Tuning a nanobody against Moraxella 5-carboxymethyl-2-hydroxymuconate isomerase

The surface this nanobody covers on Moraxella 5-carboxymethyl-2-hydroxymuconate isomerase consists mainly of two helical stretches and a loop that leads out of the first. Acidic side chains sit on both helices, among hydrophobic, polar and basic ones.

Target sequence: MPQVIIELAPSVKASEQAVLTAVNQALDDSGVFRLSDIKSRLYRPEFCLVGDGTMPQGFVYVKVAIMAGRSDEIKANLAECVMTALKNLLSADNPDIQYGVEVVDLAGYLKG

Starting nanobody: QVQLQESGGGLEQPGGSLRLSCATSGVTISNFNSGWYRQAPGKQRELVATFGRKGSTYYADFVEGRFTISRDNAKNTVYLQMNGLRPEDTAVYYCHALIGGPDGGPPQFYWGQGTQVTVSS

Modelled complex:
Amino acid sequence: MPQVIIELAPSVKASEQAVLTAVNQALDDSGVFRLSDIKSRLYRPEFCLVGDGTMPQGFVYVKVAIMAGRSDEIKANLAECVMTALKNLLSADNPDIQYGVEVVDLAGYLKG
Amino acid sequence: QVQLQESGGGLEQPGGSLRLSCATSGVTISNFNSGWYRQAPGKQRELVATFGRKGSTYYADFVEGRFTISRDNAKNTVYLQMNGLRPEDTAVYYCHALIGGPDGGPPQFYWGQGTQVTVSS
Repeated sequence: MPQVIIELAPSVKASEQAVLTAVNQALDDSGVFRLSDIKSRLYRPEFCLVGDGTMPQGFVYVKVAIMAGRSDEIKANLAECVMTALKNLLSADNPDIQYGVEVVDLAGYLKG
Repeated sequence: QVQLQESGGGLEQPGGSLRLSCATSGVTISNFNSGWYRQAPGKQRELVATFGRKGSTYYADFVEGRFTISRDNAKNTVYLQMNGLRPEDTAVYYCHALIGGPDGGPPQFYWGQGTQVTVSS
């Protein structure tokens, strides 16, 4: 049920598999989801721009879409756990990158 | 039902230490994501630390290595060891638990009543 999209700027020094694993593990550790239902994919966009290009250009963005009905407290906690997992993994090799994590409700979602 | 009871708050000097406890009843804490938030007057509640269901720990950036979250499964209790206290740590500290999931019913977020931590300036 969690659909997870990760966008990783080309300049970020990371193993893509390590990022996927860290995010899924943080979500699993919440206890909210069955591990087998967490579906994550990672993209490195071909073209990125932060601001006007004169500042550090690295970023990671994670969007976690979940079934509606969870409280704002649950969504905030999930976002913070994912954020912390990303920083623990990436900060040593990437001191100047920006992190964004969003937890949203799935809208009009059908599972087949 | 599920109840969370904080203790261990108080008045401390800068650089001092406090140990907060959160006793849990109505559920076995080792099966849940649990942890601590804090709220200073006029501010939004903010995450301090969490102890994940599978044992991972997560800390807010402002903790800067000064606090340690731990869990004693035998006592059904979560702790926050707070060292190197600063005046900006002054807040009400709330323990929380995220209970439920695929086999345990709809997930619910539970709060304790809070315990005041005051660090003198």

Numbering runs sequentially along each chain and follows no antibody scheme. All structures here, and all judgments of whether a swap helps, hurts or preserves binding, are computed rather than measured.

In the starting design, the binder's CDR2 lies against target D28 and D29, while CDR3 reaches the target loop around V32 and the second helix around I74. Each variant is built on and compared with the parent sequence, meaning the best design up to that point.

1. The model suggests that N33D in CDR1, K54Y in CDR2 and G101Y in CDR3 together leave affinity far lower than before. In the parent, N33 rests against target S30, K54 forms a salt bridge with target D28, and G101 only grazes the target loop. The variant has no reliable bound structure. Adding an acid and removing a positive charge near target D28 and D29 is plausibly unfavorable, but the three swaps cannot be separated.

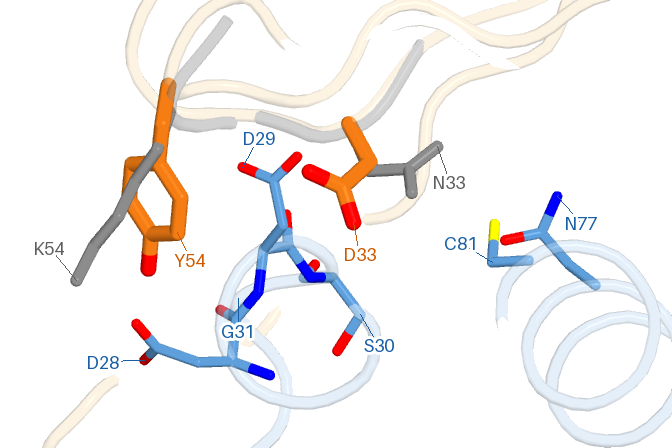
K54Y and N33D laid onto the parent's pose near target D28, D29 and S30, with old side chains gray, new ones orange and target residues blue. Each close-up shows one of several predicted models, with close polar atoms joined by dashes; the text follows the consensus of the predictions, so the two can differ.

2. One would expect the variant with R53D in CDR2 and Q108M in CDR3 to bind much more weakly than the parent. Binder R53 pairs with target D28 and hydrogen bonds to D29 through the backbone, whereas Q108 hardly reaches target I74. No convincing complex emerges. The likelier culprit is D53, which would face an acid with another acid, though it is not tested alone.

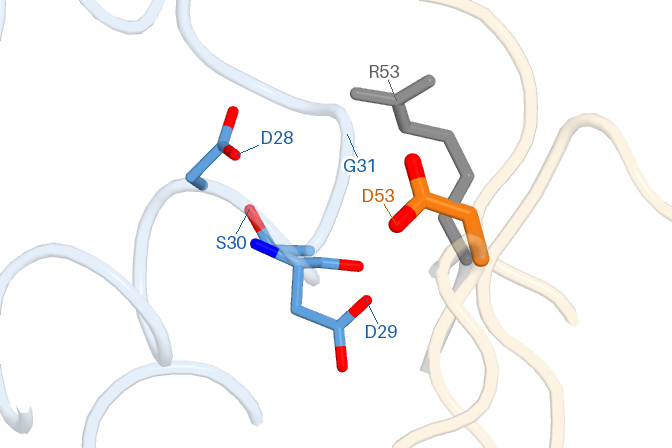
R53D laid onto the parent's pose, beside target D28, D29 and G31.

3. Seemingly, the predicted affinity of the L98N variant is far lower than the parent's. This CDR3 leucine nestles against target V32 and I74, linking the loop and the second helix, and with asparagine there the binder cannot be placed with confidence. A polar amide is presumably a poor partner for two aliphatic side chains, since it would give up water without gaining hydrogen bonds from them.

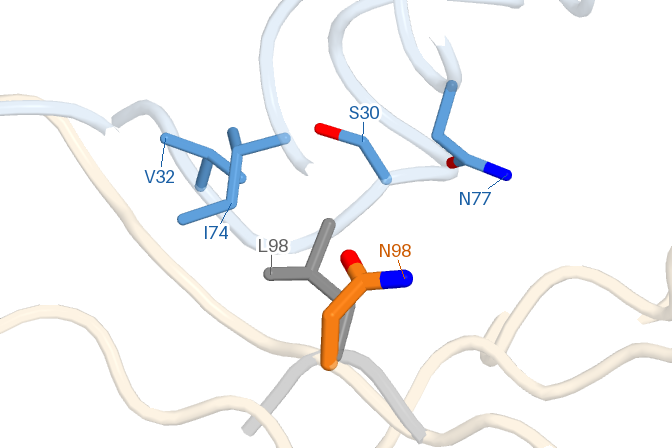
L98N overlaid on the parent's pose, with target V32 and I74.

4. Swapping in K54R is predicted to make the nanobody a stronger binder. The CDR2 arginine keeps the salt bridge to target D28, although the backbone hydrogen bond from this position to target D29 goes, as does one from binder R53. Meanwhile binder Y58 gains packing against target A26 and D29. The benefit may come from CDR2 settling differently, but the contacts do not establish that. K54R joins the parent sequence.

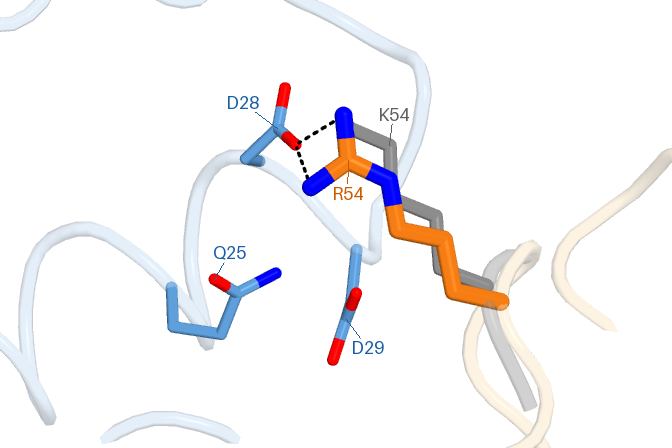
K54R beside target Q25, D28 and D29.

5. The model suggests that Y58S in CDR2 with G100S in CDR3 leaves affinity much lower. The parent's Y58 spans both target helices, touching A26, D29, C81 and T84 and hydrogen bonding to D29, while G100 just brushes target G31. The variant yields no trustworthy pose. Serine is probably too small to fill the tyrosine's place, though losing the glycine's flexibility could also matter.

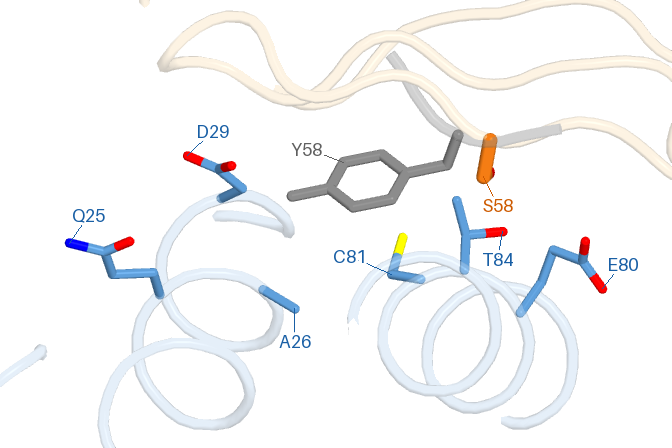
Y58S among target A26, D29, C81 and T84.

6. One would expect the variant combining G52T and R53H in CDR2 with D103T in CDR3 to bind far more weakly. In the parent, G52 skims target D29, R53 forms a salt bridge with target D28, and D103 forms one with target R34. No dependable binding mode is found. The loss of those charge pairs could be responsible, as could a branched side chain where glycine had none.

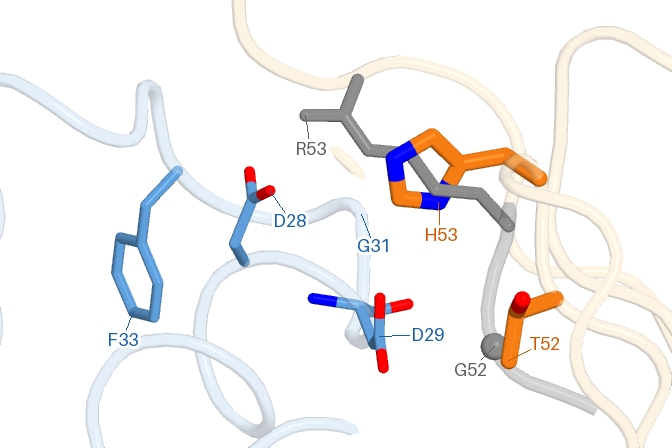
R53H and G52T near target D28, D29, G31 and F33.

7. The variant with S56R in CDR2 and F109L in CDR3 appears, by computation, to have higher affinity than the parent. Where S56 made a hydrogen bond to target D29, R56 makes a salt bridge and lies along target Q25 and D29. L109 touches the same target residues as the phenylalanine did: E73, I74 and N77. Elsewhere, binder Y58 trades target A26 and C81 for A85, the Y59 backbone and W111 gain hydrogen bonds to target N88 and E73 respectively, and N33 loses one to target N77. The new charge pair is an attractive explanation, but neither swap is isolated. Both are carried forward.

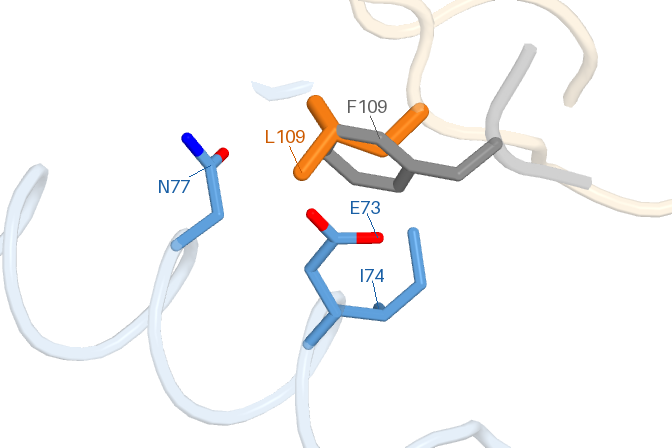
F109L against target E73, I74 and N77.

8. Swapping in L109Y is expected to leave a much weaker binder. The CDR3 leucine sits on target E73, I74 and N77, and the tyrosine variant finds no well-defined position. Phenylalanine was accommodated here earlier, so an aromatic ring alone is an unlikely explanation. The added hydroxyl may be too long or too polar for the spot.

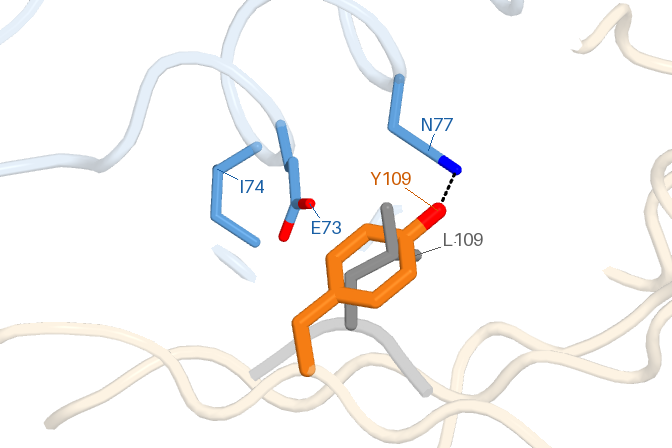
L109Y next to target E73, I74 and N77.

9. The model suggests that N33A, R54K and P102V, one in each CDR, leave affinity lower than before. A33 still touches target S30 but lacks the asparagine's hydrogen bond to the target D29 backbone, and K54 keeps the salt bridge with target D28. V102 gives up the proline's packing on target V32, F33 and R34 for contact and a backbone hydrogen bond with G31. Binder D103 also loses its salt bridge to target R34, which hints that proline holds this part of CDR3 in shape. However, the variant also reverses the favorable K54R, so the cost may be shared.

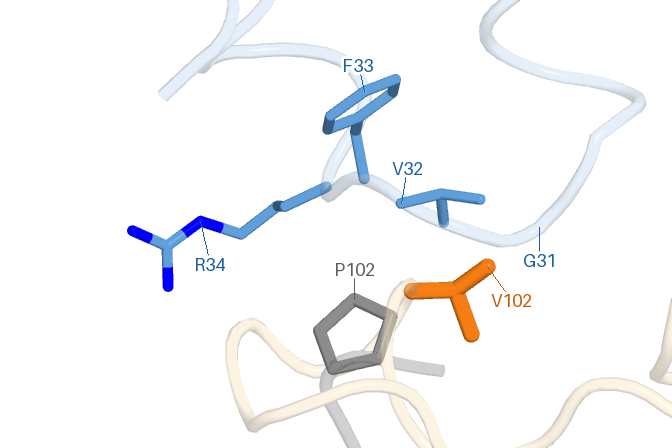
P102V along target G31, V32, F33 and R34.

10. One would expect the N33Q variant to bind more tightly than the parent. This CDR1 residue stays against target S30, but its hydrogen bond moves from the target's D29 backbone to N77. Binder L98 and W111 also gain packing on target I74 and E73 respectively. The extra methylene apparently lets the side chain touch one helix while reaching the other. N33Q enters the parent sequence.

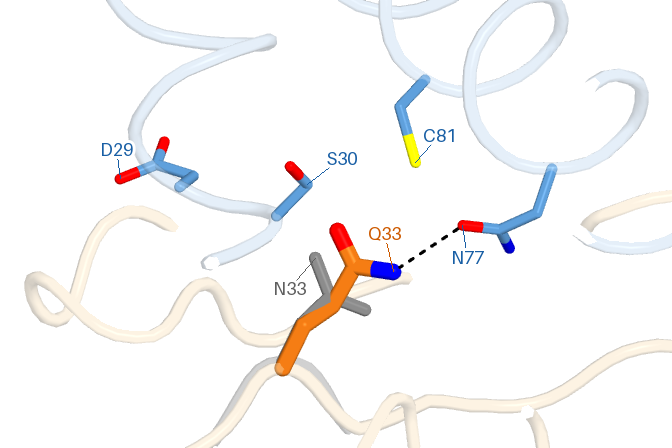
N33Q with target D29, S30 and N77.

11. Seemingly, the Q33M variant's computed affinity is about the same as the parent's. Methionine loses the hydrogen bond to target N77 but lies against target D29 and C81 as well as S30, and binder Y58 picks up packing on D29. Added packing seems to make up for the polar contact, so that hydrogen bond looks replaceable. The parent keeps Q33.

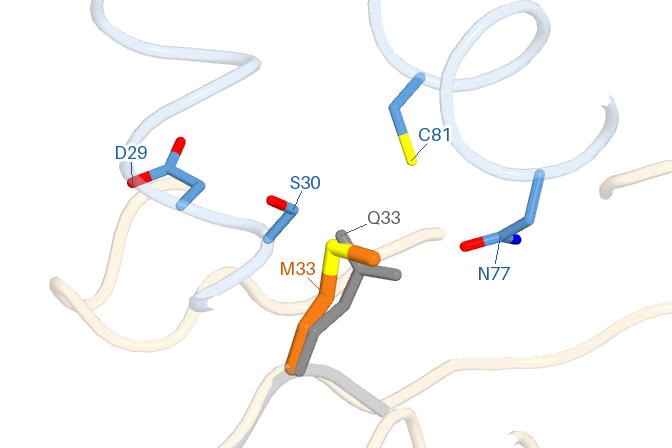
Q33M among target D29, S30, N77 and C81.

12. Swapping in Q33I, R56Y and D103W, spread over the three CDRs, is predicted to give a far weaker binder. The parent side chains supply a hydrogen bond to target N77 and salt bridges to target D29 and R34, respectively. The variant gives no credible complex to inspect. Removing all those polar interactions while adding bulky rings is probably too much, but no single swap can be blamed.

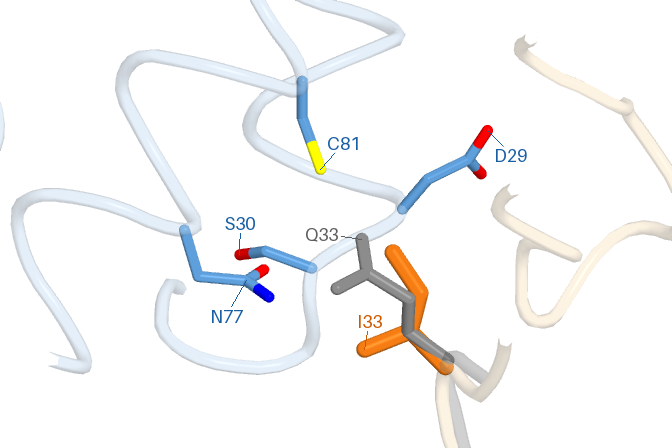
Q33I near target D29, S30, N77 and C81.

13. The model suggests that T50Y, R53M and Y58L, all in CDR2, leave affinity higher than before. T50 scarcely reached target C81, whereas Y50 presses on both C81 and D29. M53 gives up the salt bridge to target D28 and hydrogen bonds to the D28 and F33 backbone, yet keeps its backbone pairing with D29 and its packing on D29 and G31. L58 stays on target T84 and A85 without the tyrosine's hydrogen bond to D29. In the framework, Y37 loses a hydrogen bond to target E80 and W111 loses packing on target E73. Better filling between the helices may outweigh these losses, though the gain belongs to the three swaps as a set. All are carried forward.

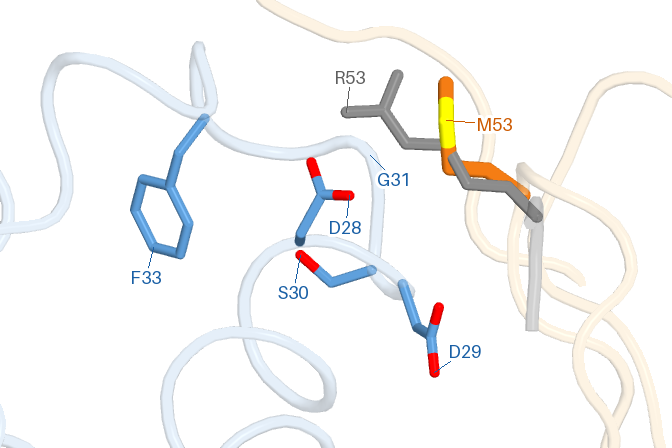
R53M beside target D28, D29, G31 and F33.

14. One would expect the R54I variant to bind much more weakly than the parent. The CDR2 arginine leans on target D28 and forms a salt bridge with it, and with isoleucine no reliable placement is obtained. Since lysine also makes that bridge, positive charge looks like the key property, perhaps especially now that binder position 53 is neutral.

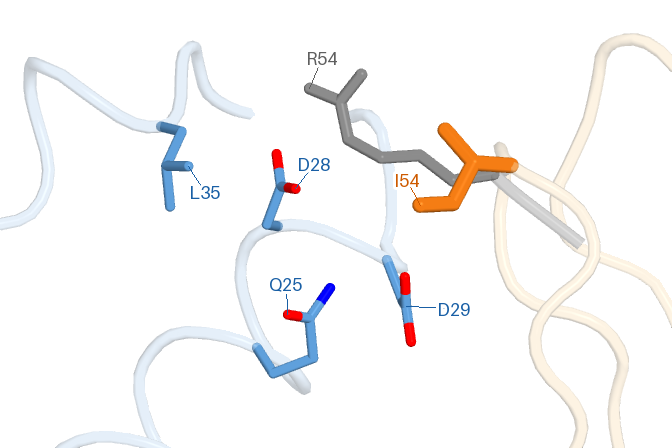
R54I near target Q25, D28, D29 and L35.

15. Tried on the current parent sequence, L109Y seems to give far lower predicted affinity. Here the CDR3 leucine rests on target E73, and the tyrosine variant again lacks a convincing bound structure. The same result in two backgrounds suggests a local mismatch, although the contacts do not reveal what it is.

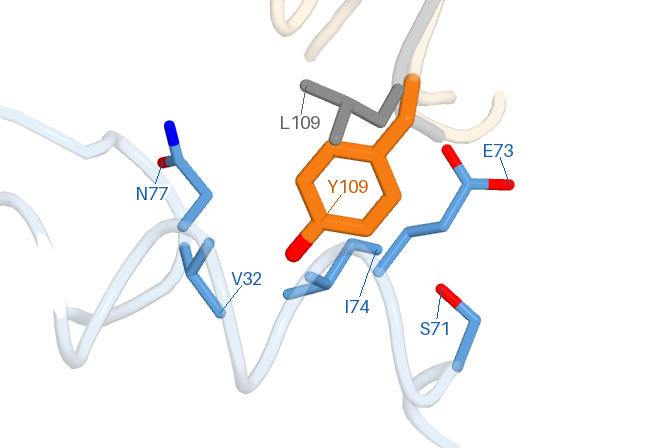
L109Y laid onto the parent's pose, with target E73, I74 and N77.

16. Swapping in Q33E is predicted to leave the nanobody a much weaker binder. In CDR1, Q33 touches target S30 and hydrogen bonds to target N77, while the glutamate variant cannot be confidently positioned. The two side chains have nearly the same shape, and methionine did without the hydrogen bond, so charge is the likely problem. A carboxylate would be partly buried close to target D29.

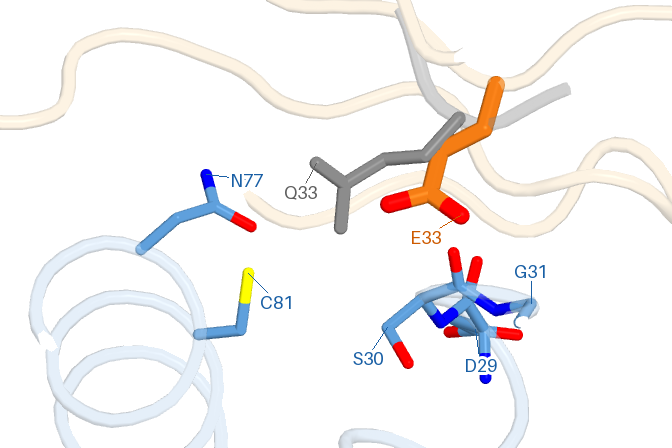
Q33E overlaid on the parent's pose, near target D29, S30 and N77.

17. The model suggests that G52D and L58F in CDR2, with P107L in CDR3, leave affinity far lower. In the parent, G52 is only just in touch with target D29, L58 covers target T84 and A85, and P107 sits on target V32. No dependable complex results. An aspartate beside target D29 is a natural suspect, and losing the proline could reshape CDR3. Phenylalanine is harder to judge, because tyrosine fitted at position 58 before Y50 arrived.

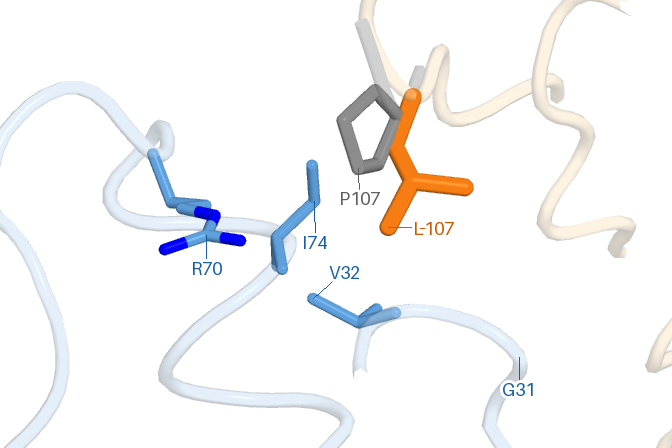
P107L laid onto the parent's pose, by target G31, V32, R70 and I74.

The best design overall is variant 13, which carries N33Q, T50Y, R53M, K54R, S56R, Y58L and F109L. It is predicted to bind far better than the starting nanobody, and its interface is modelled with confidence.

Final sequence: QVQLQESGGGLEQPGGSLRLSCATSGVTISNFQSGWYRQAPGKQRELVAYFGMRGRTLYADFVEGRFTISRDNAKNTVYLQMNGLRPEDTAVYYCHALIGGPDGGPPQLYWGQGTQVTVSS

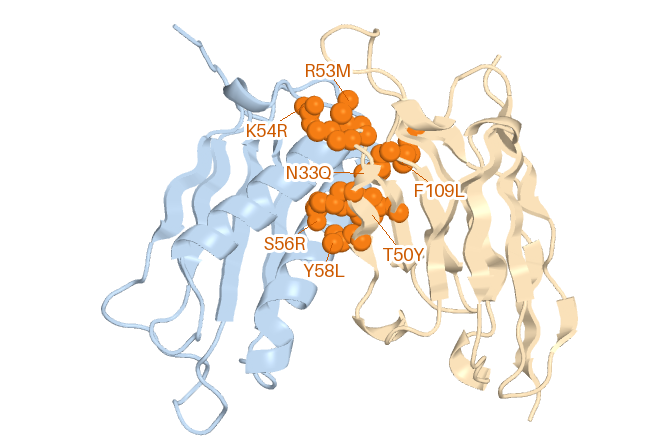
The whole final complex, with the target pale blue, the binder pale orange and the side chains that differ from the start shown as orange spheres.

So what does this target want from a binder? At its acidic D28 and D29, the predictions favor positive charge from CDR2, supplied by binder R54 and R56. Between and along the helices they favor neutral side chains with enough reach: glutamine or methionine at binder position 33, and the combination of Y50, M53 and L58. In CDR3 they favor hydrophobic L98 against target V32 and I74. The best design also keeps P102 and P107 on the target loop, D103 paired with target R34, and L109 on target E73, with framework residues Y37, L47, D61 and W111 lining the second helix.

The clearest things to avoid, each predicted from a single swap, are glutamate at binder position 33, isoleucine in place of the positive charge at 54, polar asparagine at 98 and tyrosine at 109. Acids at 52 or 53, a small residue at 58, and replacement of D103 or the prolines at 102 and 107 also look unfavorable, with less certainty because those swaps come only in combination with others.